Improving a small helical binder for uroporphyrinogen-III synthase

The target is uroporphyrinogen-III synthase from Sphingobium, an enzyme of the pathway that makes heme; the chain used here may be one domain of it.

Target sequence: MADPVLVLRPEPGAARTAEALRAAGFLPILYPLYEIEPVEWTSPDPAGIAALLVTSANAVRQAGPGMARFLSKPLFAVGEATATAARQAGFHSVQVGGGDIASTVPVMVAAGLGPVLHLSGTEIRAFDPAGLSILRIPVYRSAPQGSAEGLAHAVPRDRGAFALVHSPRAGVRLAELVTQEERERITIVAISEAASEACGSGWRDRVVAGAPTGQAMLAGLQMLV

The site is a groove-like patch built from several loops and helix ends. Its most distinctive feature is positive charge, from the target's Arg9, Arg16 and Arg125. Around these lie small or polar residues such as Thr55, Ala57, Ala81, Ser167, Thr213 and Gly214, with an acidic spot at Asp100.

The binder is a three-helix miniprotein.

Starting binder: MEEEEEKEIKELIKEMKEAIKEGDIEKAKELFDRLDAMTDDIIPEFEDEIEKLYKKLLKMMKR

Modelled complex:
Amino acid sequence: MADPVLVLRPEPGAARTAEALRAAGFLPILYPLYEIEPVEWTSPDPAGIAALLVTSANAVRQAGPGMARFLSKPLFAVGEATATAARQAGFHSVQVGGGDIASTVPVMVAAGLGPVLHLSGTEIRAFDPAGLSILRIPVYRSAPQGSAEGLAHAVPRDRGAFALVHSPRAGVRLAELVTQEERERITIVAISEAASEACGSGWRDRVVAGAPTGQAMLAGLQMLV
Amino acid sequence: MEEEEEKEIKELIKEMKEAIKEGDIEKAKELFDRLDAMTDDIIPEFEDEIEKLYKKLLKMMKR
């Protein structure tokens, strides 16, 4: 009856979006346009590192074997999911911050820690180190995924699709993967004007959600069927 | 832009915690929907807390 709905966001959001779509009677097709992947890094001498700071579970999951050299060091995780990942990776001493780096750094400063190894993504938000001696090493990145062939294959040949676009970044990537000819079969449902504009032109139709929420995107999608 | 988004996320997290504490399921659902929409864009530091709150919300909805 209705065209399927491409879910282009990465996990864990992809699963939540797919569940909401199924509950509303739509058929989700998961095709993430970016995913977390490791980047190559060289571990420093553990003797020079007093503690670790980890700001995302992705860093623990993606750091690879070089992280094993630091399992006996105290690790400060910004939140519980990161801490759980660190404990599962074998870290002996894991402390949990207040949910962000700004609440975690003061605890490390109060403990007199340094130098601190910060295992991070390639893209980070600026923060005040508050006098900590920090050695930052990127260990993961959010990498573009998918191909024009793979995306075209995900769309049924005998009909079109809707595409949920959750960010301007996803819009840019979608525009890179879908030819002008193929766009005529795909309707954009975007979370915002910026996300819609990033997709460019030539689409079968487009709707911008009334608010920047998943529920508003779903409402916009429902109006089209 | 990034500083404004971070401030908004922190405020939404605070409001969601309060809604959960008060048992206000509908407010907590609305706040989560806004938070979920914002996390794709690059603030992995908040993913831990948002997922924790989501799991608490699911438990409340099963009561």
């Amino acid at each position: 009856m209705a065209d399927p709905v491409l879910v282009l966001r990465p996990e864990p959001g992809a699963a939540r979006t797919a569940e909401a779509l199924r509950a509303a009677g739509f058929l989700p097709i998961l095709y993430p346009l970016y995913e977390i992947e490791p980047v190559e890094w060289t571990s420093p001498d553990p003797a020079g590192i007093a503690a670790l700071l980890v700001t995302s579970a992705n860093a623990v999951r993606q750091a690879g074997p070089g992280m094993a050299r630091f399992l006996s060091k105290p690790l400060f995780a910004v939140g519980e999911a990161t801490a759980t990942a660190a404990r599962q990776a074998g870290f002996h001493s894991v402390q949990v911050g207040g949910g962000d780096i700004a609440s975690t750094v003061p605890v490390m400063v109060a403990a007199g820690l340094g130098p601190v190894l910060h295992l991070s993504g390639t893209e980070i938000r600026a923060f005040d180190p508050a006098g900590l001696s920090i050695l930052r090493i990127p260990v993961y990145r959010s990498a573009p995924q998918g191909s024009a062939e793979g995306l075209a294959h995900a769309v049924p040949r005998d009909r079109g699709a809707f595409a949920l676009v959750h960010s301007p970044r996803a819009g840019v990537r979608l525009a890179e993967l879908v030819t002008q000819e193929e766009r005529e079969r795909i309707t954009i449902v975007a979370i915002s004007e910026a996300a819609s504009e990033a997709c460019g032109s030539g689409w079968r139709d487009r709707v911008v959600a009334g608010a920047p929420t998943g529920q508003a995107m779903l409402a916009g999608l429902q109006m089209l069927v | 832009m990034e500083e404004e988004e971070e401030k908004e996320i922190k405020e939404l997290i605070k409001e969601m915690k309060e809604a959960i504490k008060e048992g206000d399921i509908e407010k907590a659902k609305e706040l989560f929907d806004r938070l979920d929409a914002m996390t794709d864009d690059i603030i992995p530091e908040f993913e831990d807390e948002i997922e924790k709150l989501y799991k608490k919300l699911l438990k409340m909805m099963k009561r």

In the starting model, helix 2 of the binder does much of the work: Asp36 forms salt bridges with the target's Arg9 and Arg16, and Asp33 hydrogen-bonds around Thr213 to Gln215. Helix 3 adds Glu51, which pairs with Arg16, and helix 1 adds Lys10, which pairs with Asp100. The structures and the binding outcomes below all come from computation; none was measured. Each trial alters the working design, which is replaced only when a variant is predicted to bind better.

Trial 1. Two changes are made together: Glu2 to Tyr, in the loop before helix 1, and Phe46 to Ser, in helix 3. Glu2 packs against the target's Arg125 and hydrogen-bonds to it through its own backbone, while Phe46 only grazes Gly99. The pair is predicted to impair binding, so the working design stays as it was. The variant has no trustworthy modelled placement, so its new contacts can't be read. One possible reason is that tyrosine gives up a negative charge beside an arginine.

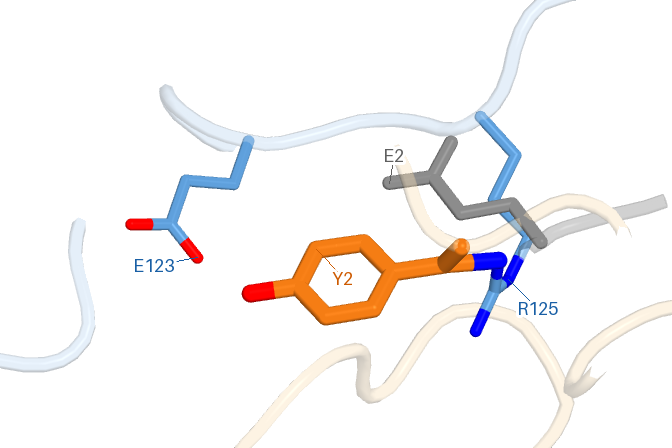
Glu2 to Tyr near the target's Glu123 and Arg125, with the old side chain in gray, the new one in orange and the target's residues in blue. Each close-up shows one of several predicted models, with close polar atoms joined by dashes; some don't hold up in repeat predictions, and the text doesn't count them.

Trial 2. Asp33 in helix 2 becomes Tyr, and Glu45 in helix 3 becomes Phe. Asp33 hydrogen-bonds to the target's Thr213 and to the backbone of Gly214 and Gln215; Glu45 packs on Thr55. This variant underperforms in silico and is set aside. The model gives no reliable picture of either new side chain. Both changes swap a small or medium acid for a bulky aromatic, which probably suits this polar surface less well, though the two effects can't be separated.

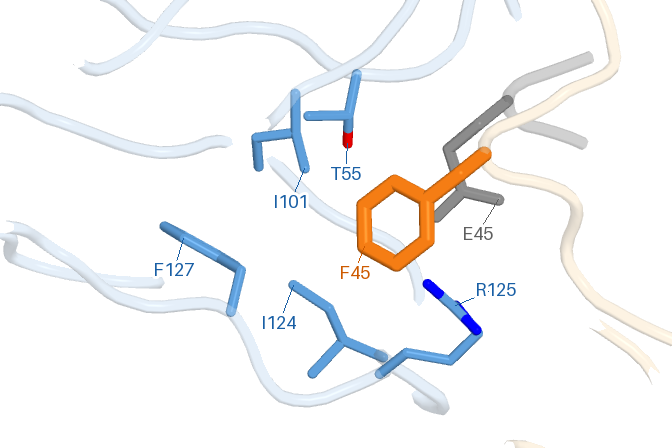
Glu45 to Phe, with the target's Thr55, Ile101, Ile124, Arg125 and Phe127.

Trial 3. Asp33 becomes Glu, and Asp41, in the loop after helix 2, becomes Gly. Asp33 has the contacts described in trial 2, and Asp41 hydrogen-bonds to the target's Ser167. Predicted binding is weaker, and the working design is kept. Again the modelled pose is too uncertain to show what replaces the lost contacts. Glycine has no side chain with which to reach Ser167, which may explain part of the loss; whether the longer acid at 33 also hurts remains open.

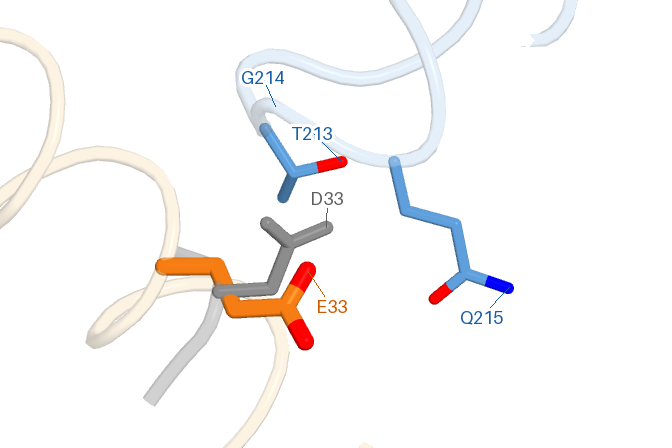
Asp33 to Glu, with the target's Thr213, Gly214 and Gln215.

Trial 4. Lys10 in helix 1 becomes Gln, and Phe32 in helix 2 becomes Val. Lys10 forms a salt bridge with the target's Asp100, and Phe32 packs on Arg16. Together the changes are predicted to be harmful, and neither is carried forward. No dependable pose emerges for the variant. A plausible reading is that neutral glutamine can't replace the salt bridge and that valine offers Arg16 a smaller surface.

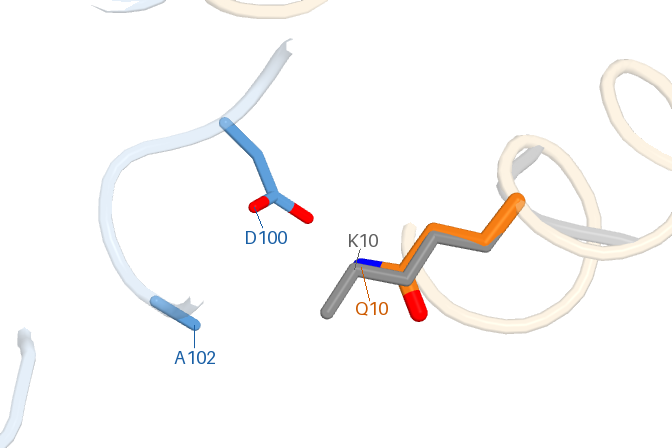
Lys10 to Gln, laid onto the earlier design's pose, with the target's Asp100 and Ala102.

Trial 5. Thr39, near the end of helix 2, becomes Ser, and Ile43, in the following loop, becomes Pro. Thr39 makes only slight contact with the target's Arg9, while Ile43 packs on Arg125. The modelled interface improves, and both changes enter the working design. Ser39 now hydrogen-bonds to Arg9, and Pro43 still packs on Arg125. Some contacts made by Asp33, Asp40 and Asp41 are lost. The new hydrogen bond may contribute to the gain, but the trial can't say which change matters more.

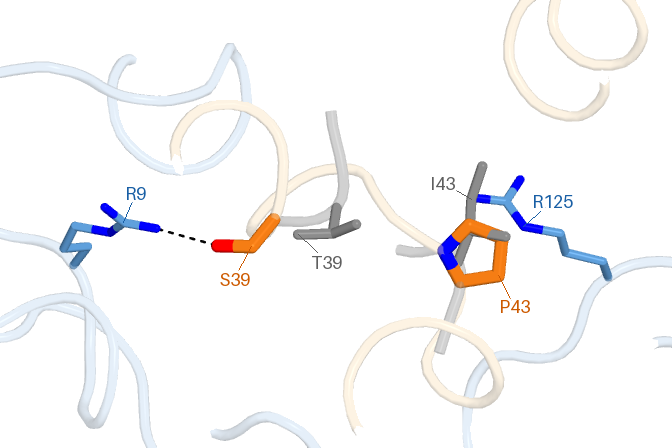
Ile43 to Pro and Thr39 to Ser, with the target's Arg9 and Arg125.

Trial 6. Asp33 becomes Tyr once more, this time with Glu49 to Arg in helix 3. In the working design Asp33 packs on the target's Thr213 and Gly214 and hydrogen-bonds to the backbone of Gly214 and Gln215; Glu49 lies at the fringe of Glu80 and Ala81. Predicted binding is far weaker, and the working design is unchanged. The variant's contacts can't be modelled with confidence. Replacing a compact acid with a large aromatic at 33 is a likely factor, but the charge reversal at 49 may matter too.

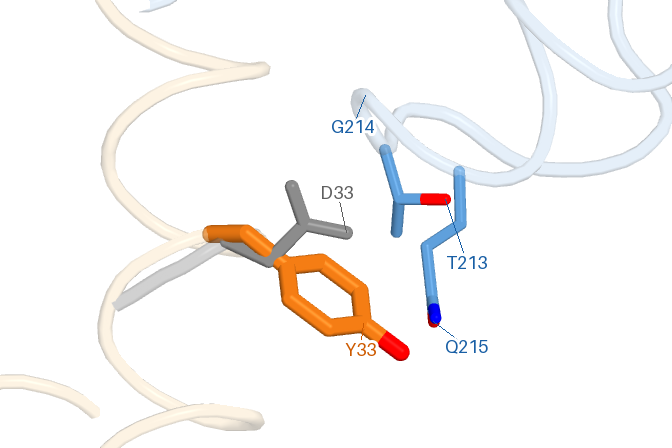
Asp33 to Tyr, laid onto the earlier design's pose, with the target's Thr213, Gly214 and Gln215.

Trial 7. A single change turns Asp48, in helix 3, into Asn. Asp48 packs on the target's Ala57 and Ala81, and its side chain hydrogen-bonds to the backbone of Ala57. The change is predicted to impair binding severely, and Asp48 is retained. The new side chain has no well-defined modelled position. Since asparagine is almost the same size as aspartate, the missing negative charge is the likeliest cause.

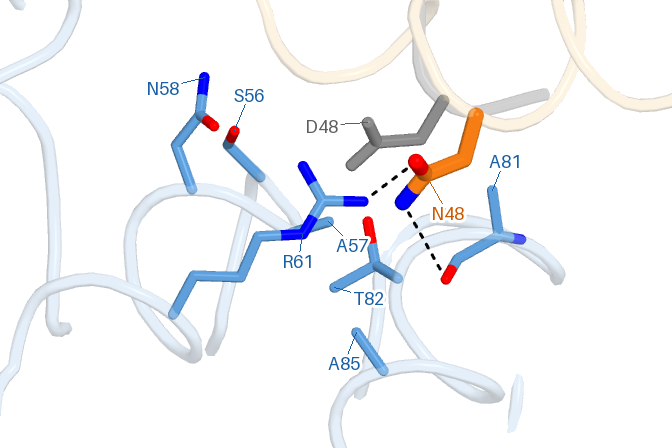
Asp48 to Asn, with the target's Ser56, Ala57, Asn58, Arg61, Ala81, Thr82 and Ala85.

Trial 8. Phe46, in helix 3, becomes Tyr, with nothing else altered. The phenylalanine just brushes the target's Gly99. The change is predicted to be harmless: binding is about the same, and the working design keeps Phe46. Tyr46 packs on Asp100, while Asp40 gains a hydrogen bond to Ser167 and Glu45 packs on Thr55. These extra contacts bring no predicted benefit, and the model doesn't show why.

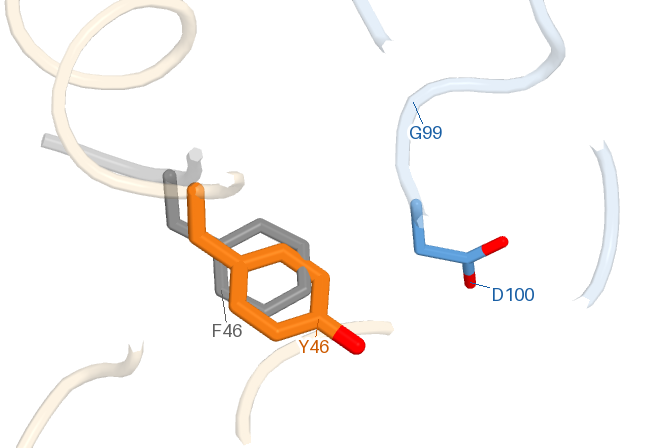
Phe46 to Tyr, with the target's Gly99 and Asp100.

Trial 9. Glu2 becomes His, and Pro43 becomes Phe. In the working design Glu2 no longer holds a steady contact with the target, whereas Pro43 packs on Arg125. The variant underperforms in silico, and Pro43 and Glu2 both stay. Phe43 still packs on Arg125, and Asp33 and Asp41 gain hydrogen bonds to Thr213 and Ser167. However, Ser39 loses its hydrogen bond to Arg9, and Asp48 loses the one to the backbone of Ala57. The larger phenylalanine may disturb its surroundings, though His2 could share the blame.

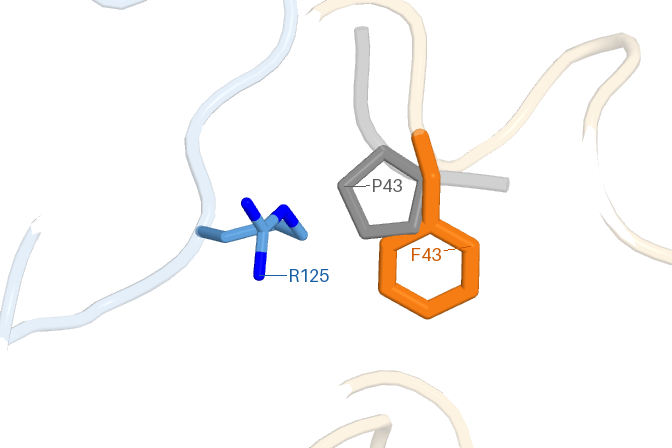
Pro43 to Phe, with the target's Arg125.

Trial 10. Phe46 becomes Tyr, now paired with Lys55 to Pro near the end of helix 3. Phe46 has its faint contact with the target's Gly99, and Lys55 has no steady contact at all. This pair is predicted to improve binding, and both changes join the working design. Tyr46 packs on Asp100, Pro55 remains clear of the target, and Asp40 packs on Arg9, while Lys10 no longer packs on Asp100. As Tyr46 alone made little difference in trial 8, the gain seems to need Pro55, alone or in combination; the contacts don't explain how it helps.

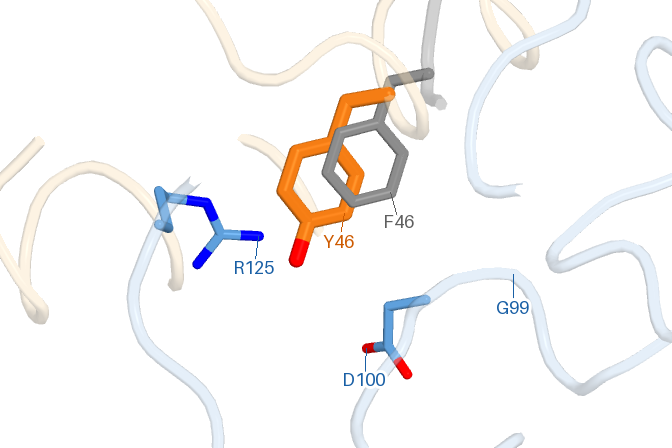
Phe46 to Tyr, with the target's Gly99, Asp100 and Arg125.

Trial 11. Arg34, in helix 2, becomes His. The arginine packs on the target's Pro212 and Thr213. Predicted binding is weaker, and Arg34 remains in place. His34 packs on the same two residues, so the listed contacts don't account for the loss. Histidine is shorter and usually less positively charged than arginine, which may be relevant.

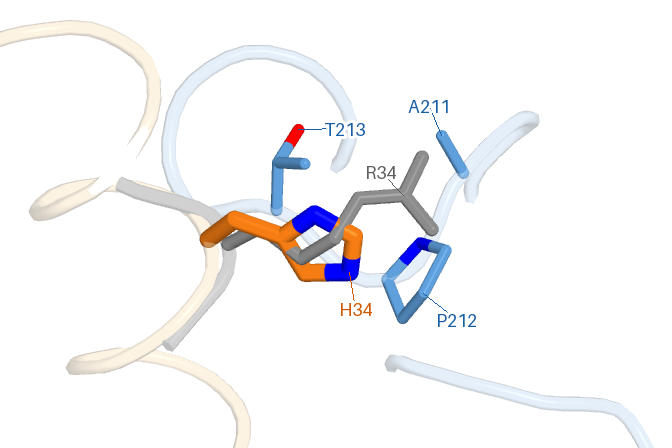
Arg34 to His, with the target's Ala211, Pro212 and Thr213.

Trial 12. Met38 in helix 2 becomes Thr, and Lys52 in helix 3 becomes Leu. Met38 is only marginally in contact with the target's Ile191 and Pro212; Lys52 packs on Glu80. The variant outperforms the working design in silico and replaces it. Thr38 packs on Pro212, and Leu52 packs on both Glu80 and Ala81, although Asp40 and Glu45 each lose a packing contact. Leucine's nonpolar side chain probably suits Ala81, but the two changes haven't been tested apart.

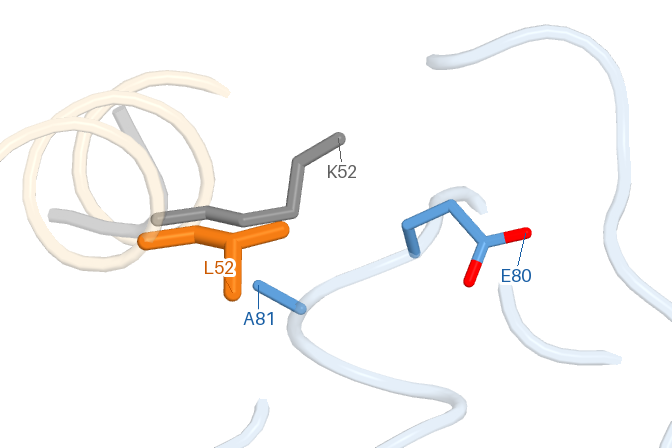
Lys52 to Leu, with the target's Glu80 and Ala81.

Trial 13. Ile42, in the loop between helices 2 and 3, becomes Met. The isoleucine has no steady contact with the target. The modelled interface improves, and Met42 is carried forward. Methionine doesn't touch the target either; the one recorded gain is Asp40 packing on Arg9. Any benefit is therefore presumably indirect, and the contacts don't reveal its source.

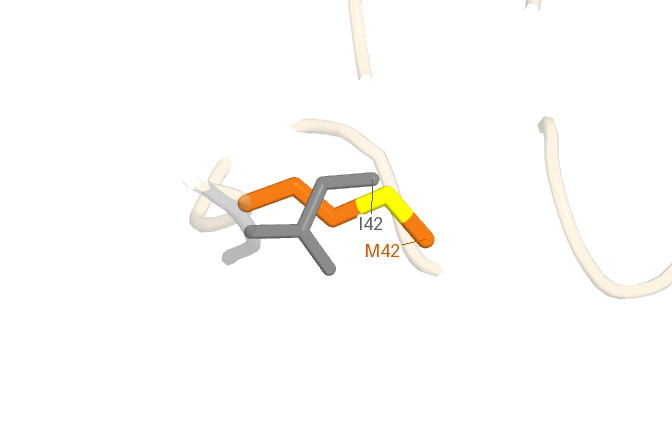
Ile42 to Met, with no target residue close enough to be drawn.

Trial 14. Glu51, in helix 3, becomes Phe. The glutamate packs on the target's Pro12 and forms a salt bridge with Arg16. The change is predicted to be very harmful, and Glu51 is kept. The phenylalanine can't be placed with confidence. It carries no negative charge to pair with Arg16, which is the most likely reason for the large loss.

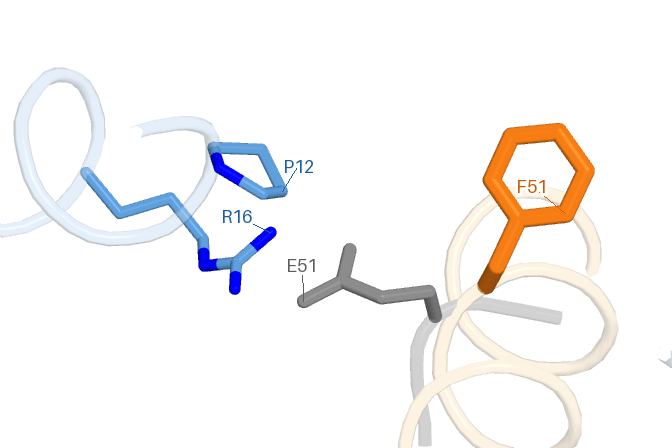
Glu51 to Phe, laid onto the earlier design's pose, with the target's Pro12 and Arg16.

Trial 15. Arg34 becomes Lys, and Ala37, also in helix 2, becomes Leu. Both original residues pack on the target's Thr213. Predicted binding is far weaker, and neither change is adopted. Lys34 still packs on Thr213, and Leu37 spreads over His166, Ile191, Thr213, Gly214 and Met217, but Ser39 loses its hydrogen bond to Arg9. Leucine is much bulkier than alanine and may fit poorly here; more contact doesn't mean better predicted binding.

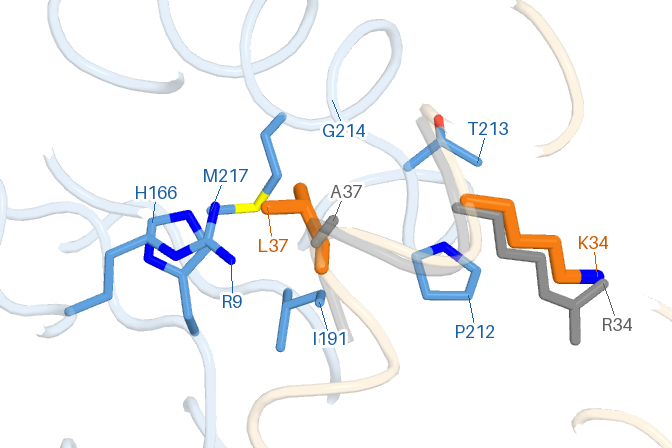
Ala37 to Leu and Arg34 to Lys, with the target's Arg9, His166, Ile191, Pro212, Thr213, Gly214 and Met217.

Trial 16. Asp33 becomes Ala, as a lone change. The aspartate packs on the target's Thr213 and Gly214 and hydrogen-bonds to the backbone of Gly214 and Gln215. The change is predicted to impair binding, and Asp33 stays. Ala33 keeps only a slight touch on Thr213. Alanine has no polar group to make those hydrogen bonds, which probably explains the loss.

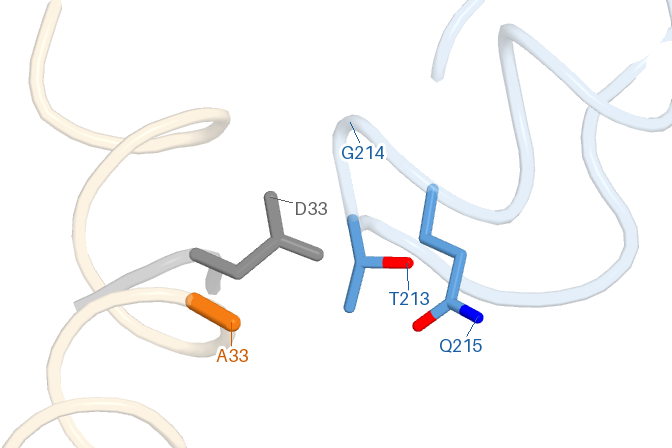
Asp33 to Ala, with the target's Thr213, Gly214 and Gln215.

The best design overall is the one adopted in trial 13. It carries Thr38, Ser39, Met42, Pro43, Tyr46, Leu52 and Pro55, and is predicted to bind far better than the starting binder.

Final binder: MEEEEEKEIKELIKEMKEAIKEGDIEKAKELFDRLDATSDDMPPEYEDEIELLYPKLLKMMKR

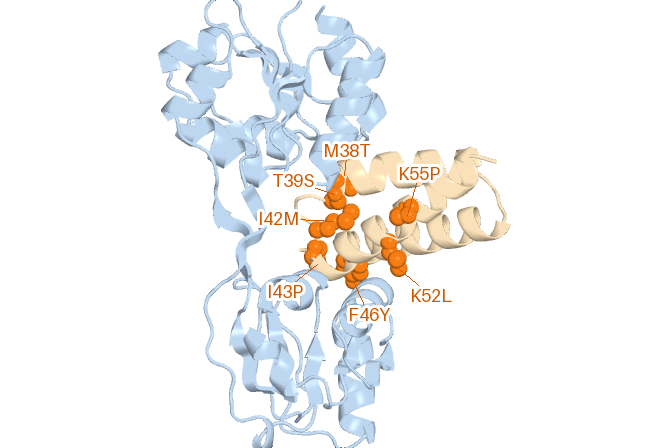
The whole final complex, with the target in pale blue, the binder in pale orange and the side chains that differ from the start as orange spheres.

What this target wants, as far as the predictions show, is well-placed acids on the binder. At 33 they favor aspartate: alanine alone is worse, and tyrosine and glutamate fare no better in combined changes. At 48 aspartate is favored over asparagine, and at 51 glutamate over phenylalanine, each in a clean single-change test with a large effect. Asp36, never varied, bridges Arg9 and Arg16 in the final model and is sensibly kept.

Beyond the acids, the predictions favor arginine at 34 over histidine. They also favor keeping Lys10 opposite Asp100, Phe32 against Arg16 and a small alanine at 37, though these rest on paired changes. Ser39 with Pro43, and Thr38 with Leu52, are favored as pairs. Met42 and Pro55 show that positions away from the target can matter, for reasons the contacts leave unclear.

The things to avoid are neutralizing an acid that faces an arginine or the target's backbone, putting large aromatics in place of acids, and judging a change by how many residues it touches.